# A nanobody interface on ribosomal protein S24e

Target sequence, 30S ribosomal protein S24e from Nitrososphaerota: MEFIETNQTYNKLLKRHELHALIEFEQSPPTRKEMAQAIASRFNVPENHVVILKMECLFGSRRMRVHSHIYDNADDMRRFERGYILKRNELVQ

Starting binder sequence, a 115-residue nanobody (VHH): QVQLVESGGGLVQAGGSLRLSCAASGFDILKVMMAWYRQAPGKEREWVAAIKGPRGDTKYADSVKGRFTISRDNAKNTVYLQMNSLKPEDTAVYYCYVSDDDQYWGQGTQVTVSA

Modelled complex:
């Protein structure tokens, strides 16, 4: 998997980075877990601080747009992120 | 709740045909891109065909172009893969795939093409 484009801004109010990435995959789309692991590795952060909001394959290509939040700490993540998003990412019960 | 359920796989002789179905629930297939992938034994999952949007734009992998047709029935919220002129190398588990806010895979349906 390669990161083709990344656009990252920091939200001081919510204590998180807001990432929009375009990635290219080899054969099949990455799983949500694989994507979170790749972001964690790419930005040198703990995997459990990475929240995937959206994963959208682009038509006719091996590319995917990803929208992610990367929190400074897990407590702020649990405070500010919507519960269903946390559950989808397996970051809460 | 998003669900994808594939059906229609089976054993077929080379040169034969099969139609796979992917019944979708929890979302409107007209509003997303949907695709078929396949995975042969010992190989990585590979893209086969995709259909997108209200116009129903389609695209195919080179290995299946002219033999396979992706289509859909909007009333049944179902996507199809018509597979004609089947070859032994088409033997694989075929998966239905959707991505929108998240991504979802079906359980897969086995297609086996005998010589």
């Amino acid at each position: 998997m390669e990161f083709i484009e990344t656009n990252q801004t920091y939200n001081k109010l919510l204590k998180r980075h807001e990432l929009h990435a375009l990635i290219e995959f080899e054969q099949s789309p990455p799983t949500r877990k694989e994507m979170a692991q790749a972001i964690a590795s790419r930005f040198n952060v703990p995997e459990n601080h990475v929240v995937i909001l959206k994963m959208e394959c682009l038509f006719g290509s091996r590319r995917m747009r990803v929208h992610s939040h990367i929190y400074d700490n897990a407590d702020d993540m649990r405070r500010f992120e919507r519960g269903y998003i946390l559950k989808r990412n397996e970051l809460v019960q | 709740q998003v669900q994808l359920v594939e059906s229609g796989g089976g054993l077929v002789q080379a040169g034969g045909s099969l139609r796979l179905s992917c019944a979708a629930s929890g979302f409107d297939i007209l509003k997303v891109m949907m695709a078929w992938y396949r995975q042969a034994p010992g190989k990585e999952r590979e893209w086969v065909a995709a259909i997108k949007g209200p116009r129903g734009d389609t695209k195919y992998a080179d290995s299946v172009k002219g033999r396979f047709t992706i289509s859909r029935d909007n009333a049944k919220n179902t996507v199809y893969l018509q597979m004609n002129s089947l070859k032994p190398e088409d033997t694989a588990v075929y998966y239905c795939y959707v991505s929108d806010d998240d991504q979802y895979w079906g359980q897969g349906t086995q297609v086996t093409v005998s010589a």

Residues are numbered sequentially along each chain, without an antibody numbering scheme. All structures and binding effects described here are computed, and none is measured.

The site comprises a target strand from L53 to C57, the adjoining loop bearing F59, another loop around P29, and the helical residues R32 and R88. In the starting model, the binder's CDR3 runs along the strand and reaches the arginines through D102. Binder M33, A50, K52, D57 and K59 surround target F59, while binder Y37, Y97 and W105 rest against target P29. Each design is made from, and compared with, the baseline, meaning the best design so far.

## CDR3 and the target strand

Design 1 swaps in T58E, S99T and D101L, and the nanobody ends up a weaker predicted binder. In the baseline, binder S99 and D101 hydrogen-bond to the backbone of target C57 and M55, respectively, and binder T58 only grazes target F59. The variant cannot be placed reliably, so its contacts are unknown and no single change can be blamed.

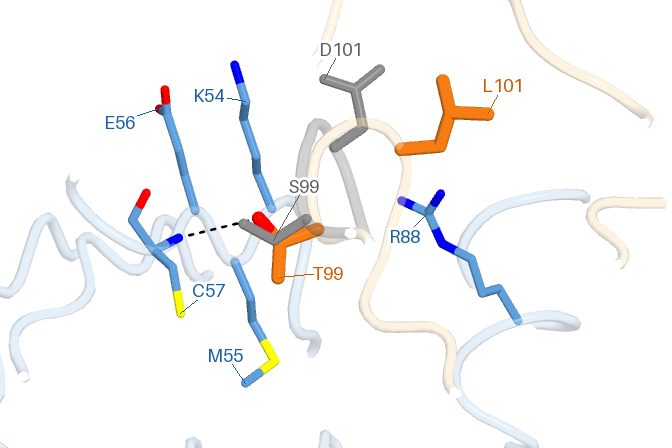
S99T and D101L beside target K54 to C57 and R88, with old side chains in gray, new ones in orange and target residues in blue. Throughout, dashed lines are the polar contacts of just the one model drawn; the discussion ignores those that don't recur across predictions.

For design 2, with D57H, Y97D and D100E, the computed binding outlook is strongly negative. Binder Y97 had lain against target P29 and C57, binder D57 against target F59, and binder D100 at the fringe of the strand. No dependable pose emerges. Replacing an aromatic packing surface with a small carboxylate is a plausible cause, although it is not tested alone.

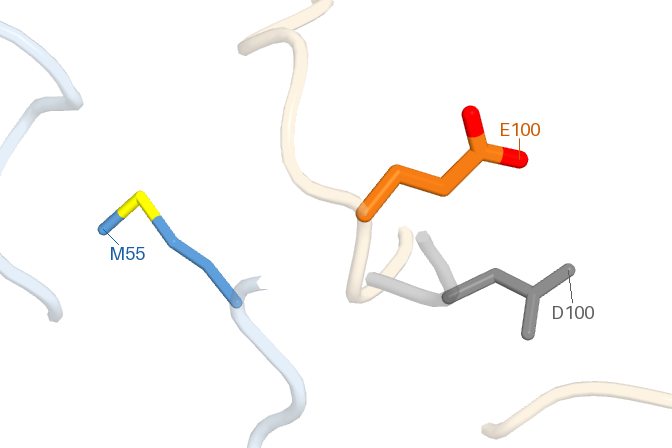
D100E near target M55, with the variant overlaid on the earlier design's pose.

When K52N, S99T and D100F go into design 3, predicted affinity rises. Binder N52 still lies against target F59, T99 keeps the hydrogen bond to the target C57 backbone, and F100 remains peripheral. Binder D101 gains a salt bridge with target R88, which may account for some of the benefit. The three changes enter the baseline together.

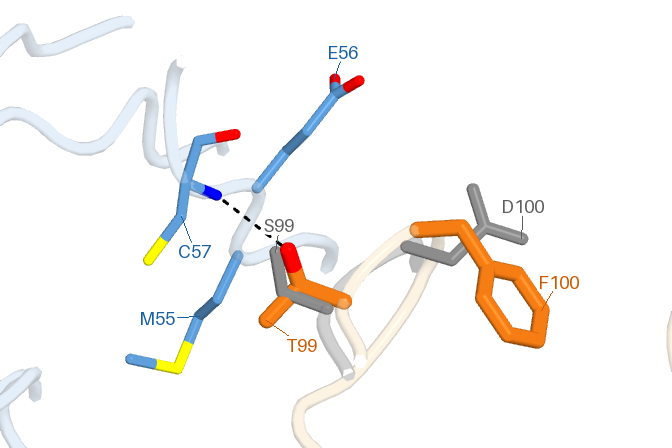
S99T and D100F alongside target M55, E56 and C57.

In design 4, the combination of N52P, T58Q and D102E is predicted to disfavor binding heavily. It alters binder positions near target F59 and the aspartate facing target R32, and leaves the binding mode unresolved. Proline may distort CDR2, or the longer glutamate may misplace its charge, but these effects cannot be separated.

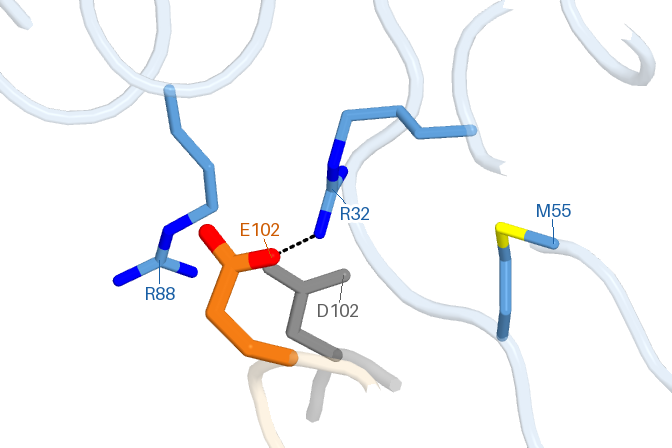
D102E with target R32, M55 and R88.

## The target's proline loop and its surroundings

Design 5 swaps in Q103N and yields a stronger predicted binder. Both amides hydrogen-bond to the backbone of target P30, although the asparagine gives up the glutamine's packing against target M55. Being one methylene shorter, it may make the bond with less strain or less loss of freedom. N103 is carried forward.

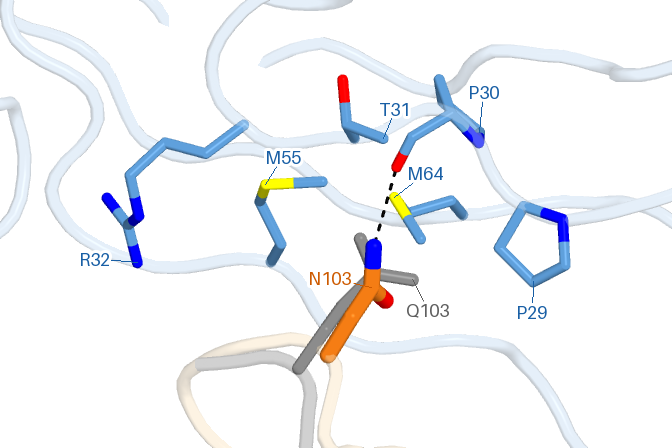
Q103N among target P29 to R32, M55 and M64.

For N103A, design 6, the predicted outlook is sharply negative. Alanine has no side-chain donor for the backbone of target P30 and forms no lasting contact in its place. Taken with the glutamine comparison, this suggests that the hydrogen bond matters and that a short amide presents it best.

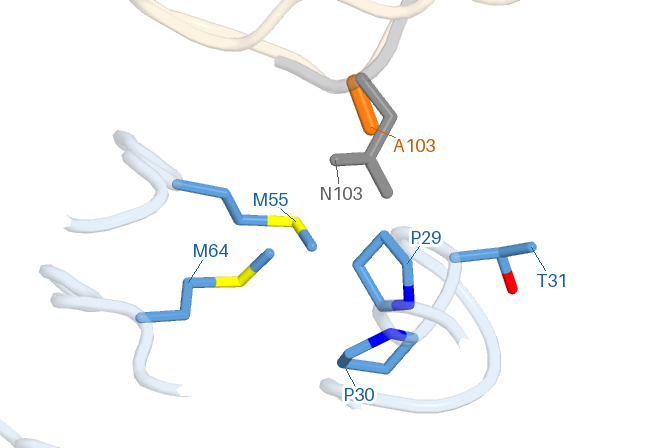
N103A near target P29, P30, T31, M55 and M64.

With N52I, Y97L and D102Y in design 7, computed affinity falls steeply. The binder loses an amide beside target F59, an aromatic ring against target P29 and C57, and the charge paired with target R32. Any of these losses could contribute, and the modelled complex is too uncertain to distinguish them.

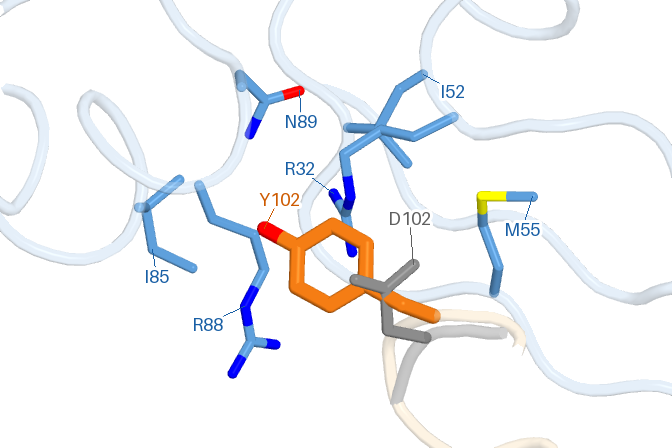
D102Y, superposed on the earlier design's pose, with target residues including R32, M55 and R88.

## The surface around target F59

Together, M34L, R55G and D57E in design 8 favor binding in the prediction. Binder positions 34 and 55 have no persistent target contact before or after, and E57 rests on target F59 as the aspartate did. The contacts do not explain the gain, though an indirect effect on loop conformation is possible. All three changes join the baseline.

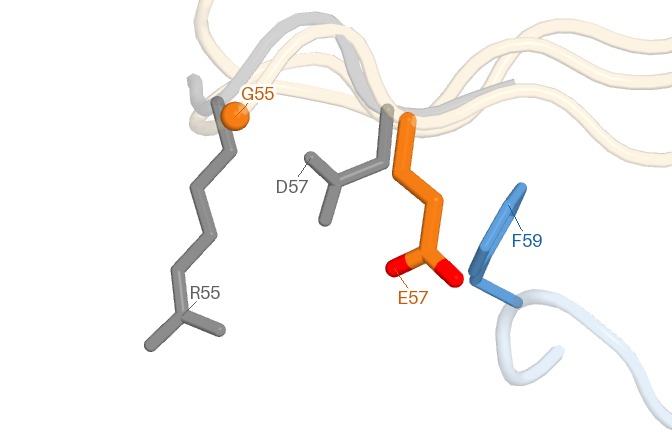
Binder changes D57E and R55G, shown with target F59.

Swapping in M33L makes design 9 a weaker predicted binder. The methionine touches both C57 and F59 of the target, whereas leucine reaches only F59. Binder T99 also moves its hydrogen bond from the backbone of target C57 to that of M55, and now packs against C57. The long, unbranched methionine appears better able to span the junction of strand and loop.

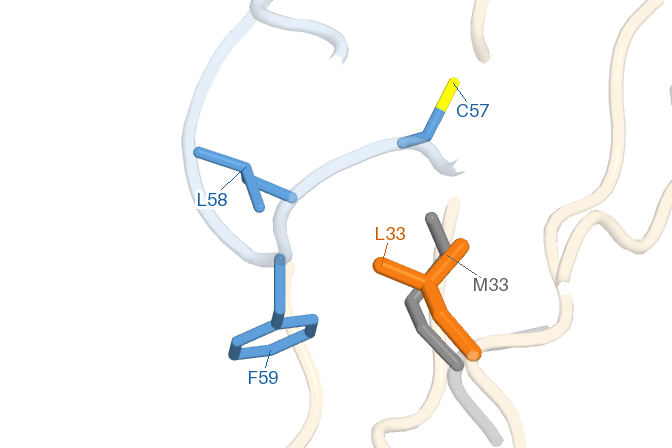
M33L next to target C57, L58 and F59.

Design 10 combines N52R, T99S and N103T, and its modelled outlook is negative. Binder R52 stays against target F59, while S99 hydrogen-bonds to the target M55 backbone and pairs its own backbone with target C57. Binder T103 contacts target M55 but lacks the bond to P30. That loss echoes N103A and may explain the decline, although the other changes could share in it.

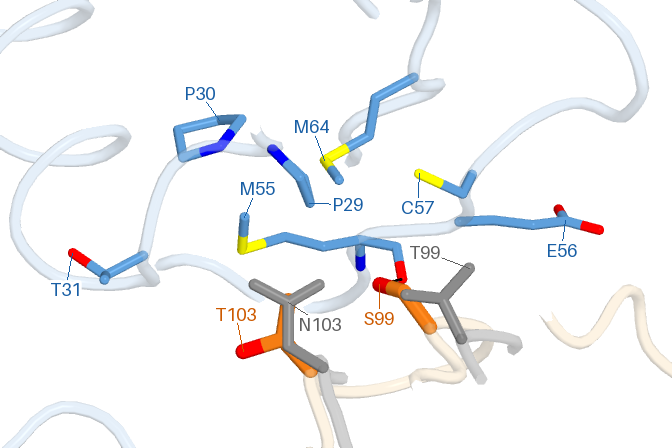
T99S and N103T with target P29 to T31, M55 to C57 and M64.

When T58W, Y97V and F100K are introduced in design 11, expected affinity drops markedly. Binder T58 and F100 had only brushed the target, whereas Y97 had packed against target P29 and C57. No trustworthy pose is obtained. Valine may be too small to replace the ring, but here too the change at 97 is accompanied by others.

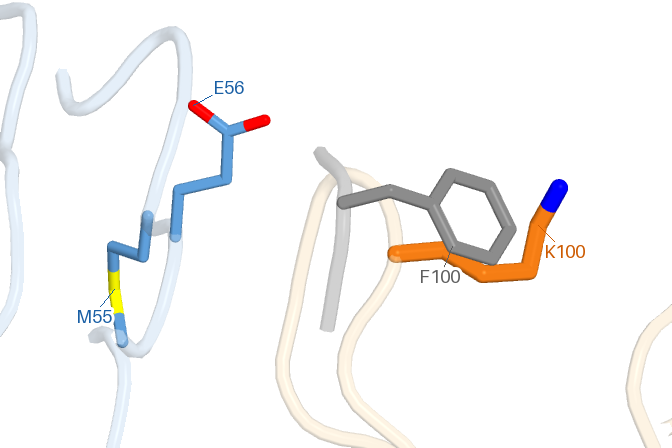
F100K beside target M55 and E56.

N52M alone, in design 12, is predicted to disfavor binding strongly. Methionine contacts target F59 just as asparagine does, so the contacts offer no explanation. A compact polar side chain may help CDR2 hold its shape. Proximity to an aromatic target residue is evidently not enough to make a hydrophobic replacement useful.

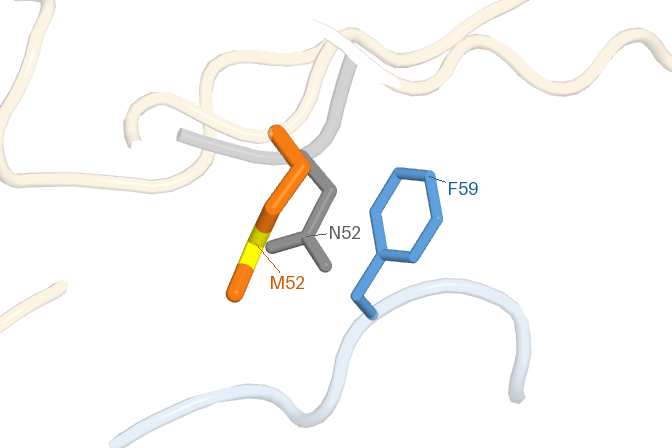
N52M against target F59.

Design 13 swaps in I51L, E57V and T58L and ends up a much weaker predicted binder. Binder V57 still meets target F59, and binder positions 51 and 58 still only skim it. Farther away, binder T99 trades its hydrogen bond to the target C57 backbone for one to M55 and packs on C57. The same shift accompanies M33L, suggesting that changes around F59 can disturb the seating of CDR3.

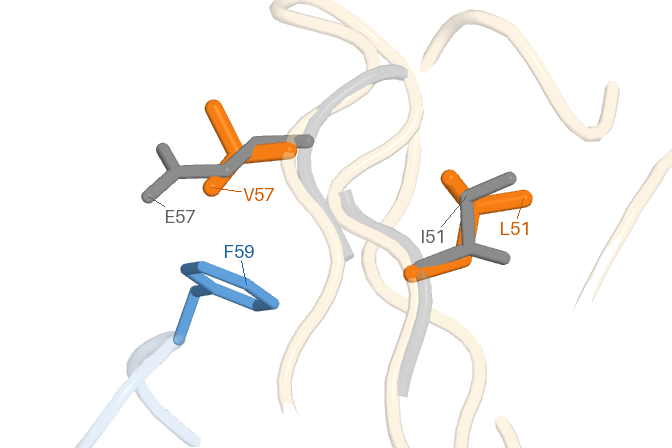
E57V and I51L near target F59.

## The target arginines and the adjacent strand

For N52H, D102A and Y104F in design 14, the computed outlook is very unfavorable. In the baseline, binder D102 forms salt bridges with target R32 and R88, Y104 lightly touches target R88, and N52 adjoins target F59. The variant has no well-defined pose. Removal of the carboxylate is a likely contributor, but binder position 52 is also sensitive on its own.

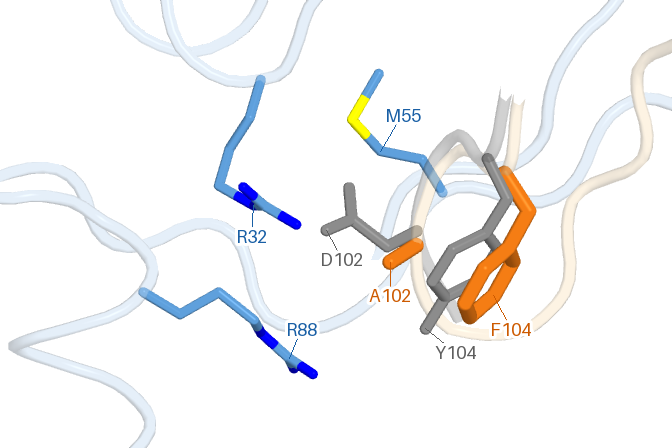
D102A and Y104F with target R32, M55 and R88.

When D101N is made in design 15, predicted affinity falls. The asparagine retains its backbone hydrogen bonds with target R32 and M55 and adds packing against K54, but cannot form the salt bridge to target R88. Binder D102 loses its bridge to R88 as well, and binder T99 again redirects its hydrogen bond from target C57 to M55. Because the substitution nearly preserves shape, the charge is probably what matters.

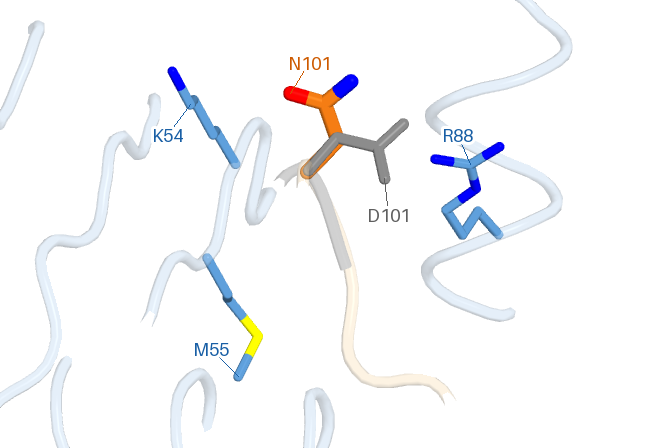
D101N near target K54, M55 and R88.

Y104D, in design 16, greatly disfavors binding in the model. The tyrosine makes only glancing contact with target R88, yet the variant cannot be positioned with confidence. So slight a contact does not explain the loss. The ring may support CDR3 itself, or another acid may repel binder D101 and D102.

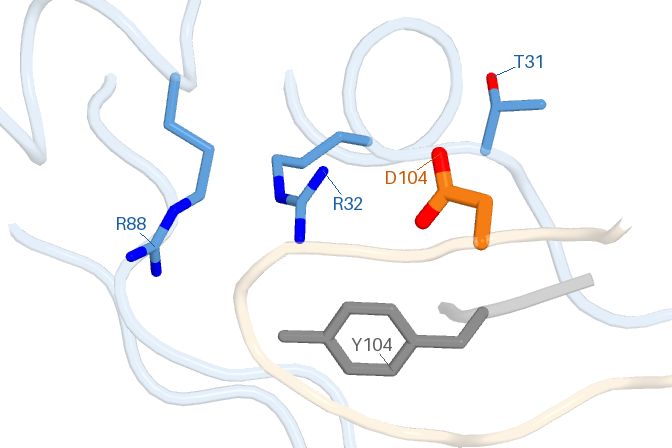
Y104D with target T31, R32 and R88.

With T99R swapped in, design 17 is expected to be a far weaker binder. The threonine sits against target E56 and hydrogen-bonds to the C57 backbone, and no credible pose is found once it is replaced. Serine and threonine both fit this close approach to the strand, so arginine is probably too bulky, and its charge may also be poorly accommodated.

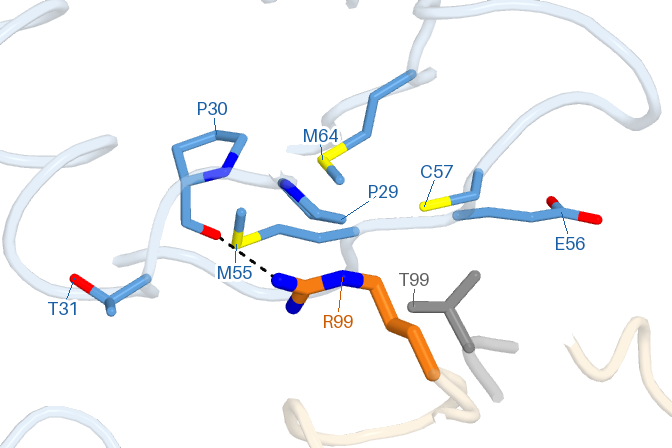
T99R amid target P29 to T31, M55 to C57 and M64.

For design 18, carrying E57L, T99Y and F100R, the predicted outlook is strongly negative. Binder E57 had contacted target F59, T99 had bonded to the strand, and F100 had lain at its margin. The new contacts cannot be assigned reliably. Crowding by tyrosine at 99 would agree with the arginine result, though it is not isolated here.

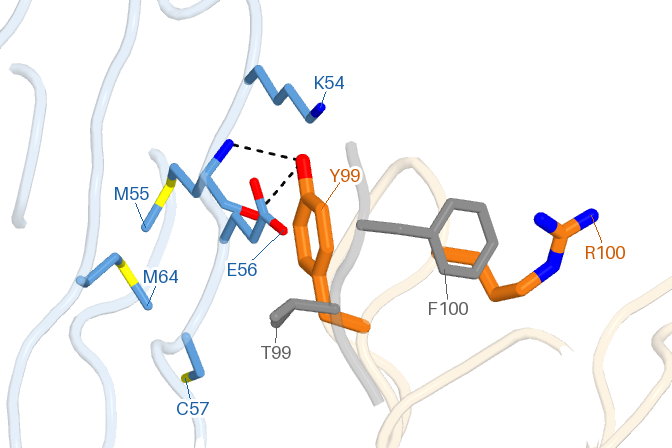
T99Y and F100R alongside target K54 to C57 and M64.

## The whole interface

The best design overall is design 8, which carries M34L, K52N, R55G, D57E, S99T, D100F and Q103N. It is predicted to bind far better than the starting nanobody, and its interface is modelled with confidence.

Final binder sequence: QVQLVESGGGLVQAGGSLRLSCAASGFDILKVMLAWYRQAPGKEREWVAAINGPGGETKYADSVKGRFTISRDNAKNTVYLQMNSLKPEDTAVYYCYVTFDDNYWGQGTQVTVSA

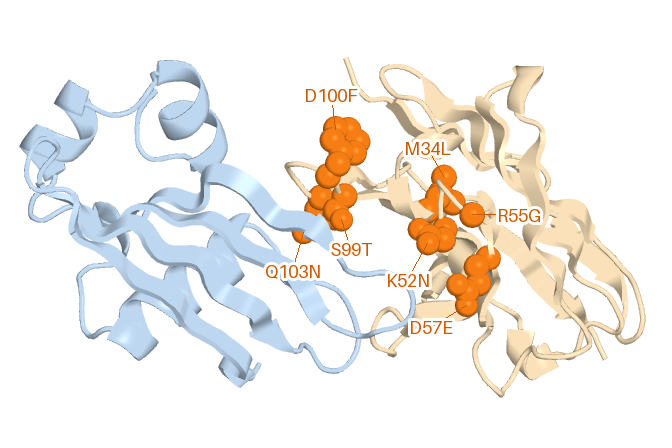
The final complex, with the target in pale blue, the binder in pale orange and side chains that differ from the start as orange spheres.

The predictions favor a CDR3 that meets the target backbone with short polar side chains and the target arginines with acids. Binder T99 bonds to the backbone of target C57, and binder N103 to that of P30, where asparagine outperforms both glutamine and alanine. Binder D101 pairs with the target M55 backbone and bridges to R88, while D102 engages target R32 and R88.

Around this polar center, the favored design keeps aromatic Y37, Y97 and W105 against target P29 and encloses target F59 with M33, A50, N52, E57 and K59. Single changes support methionine over leucine at binder position 33 and asparagine over methionine at 52. The case for Y97 rests on combined changes, and binder Y37, A50, K59 and W105 are never varied.

The predictions argue against bulky residues at binder position 99, removal of the charge at 101 or probably 102, and loss of the amide at 103. They also caution against matching chemistry by proximity alone, since both methionine at 52, beside target F59, and aspartate at 104, beside target R88, greatly weaken predicted binding.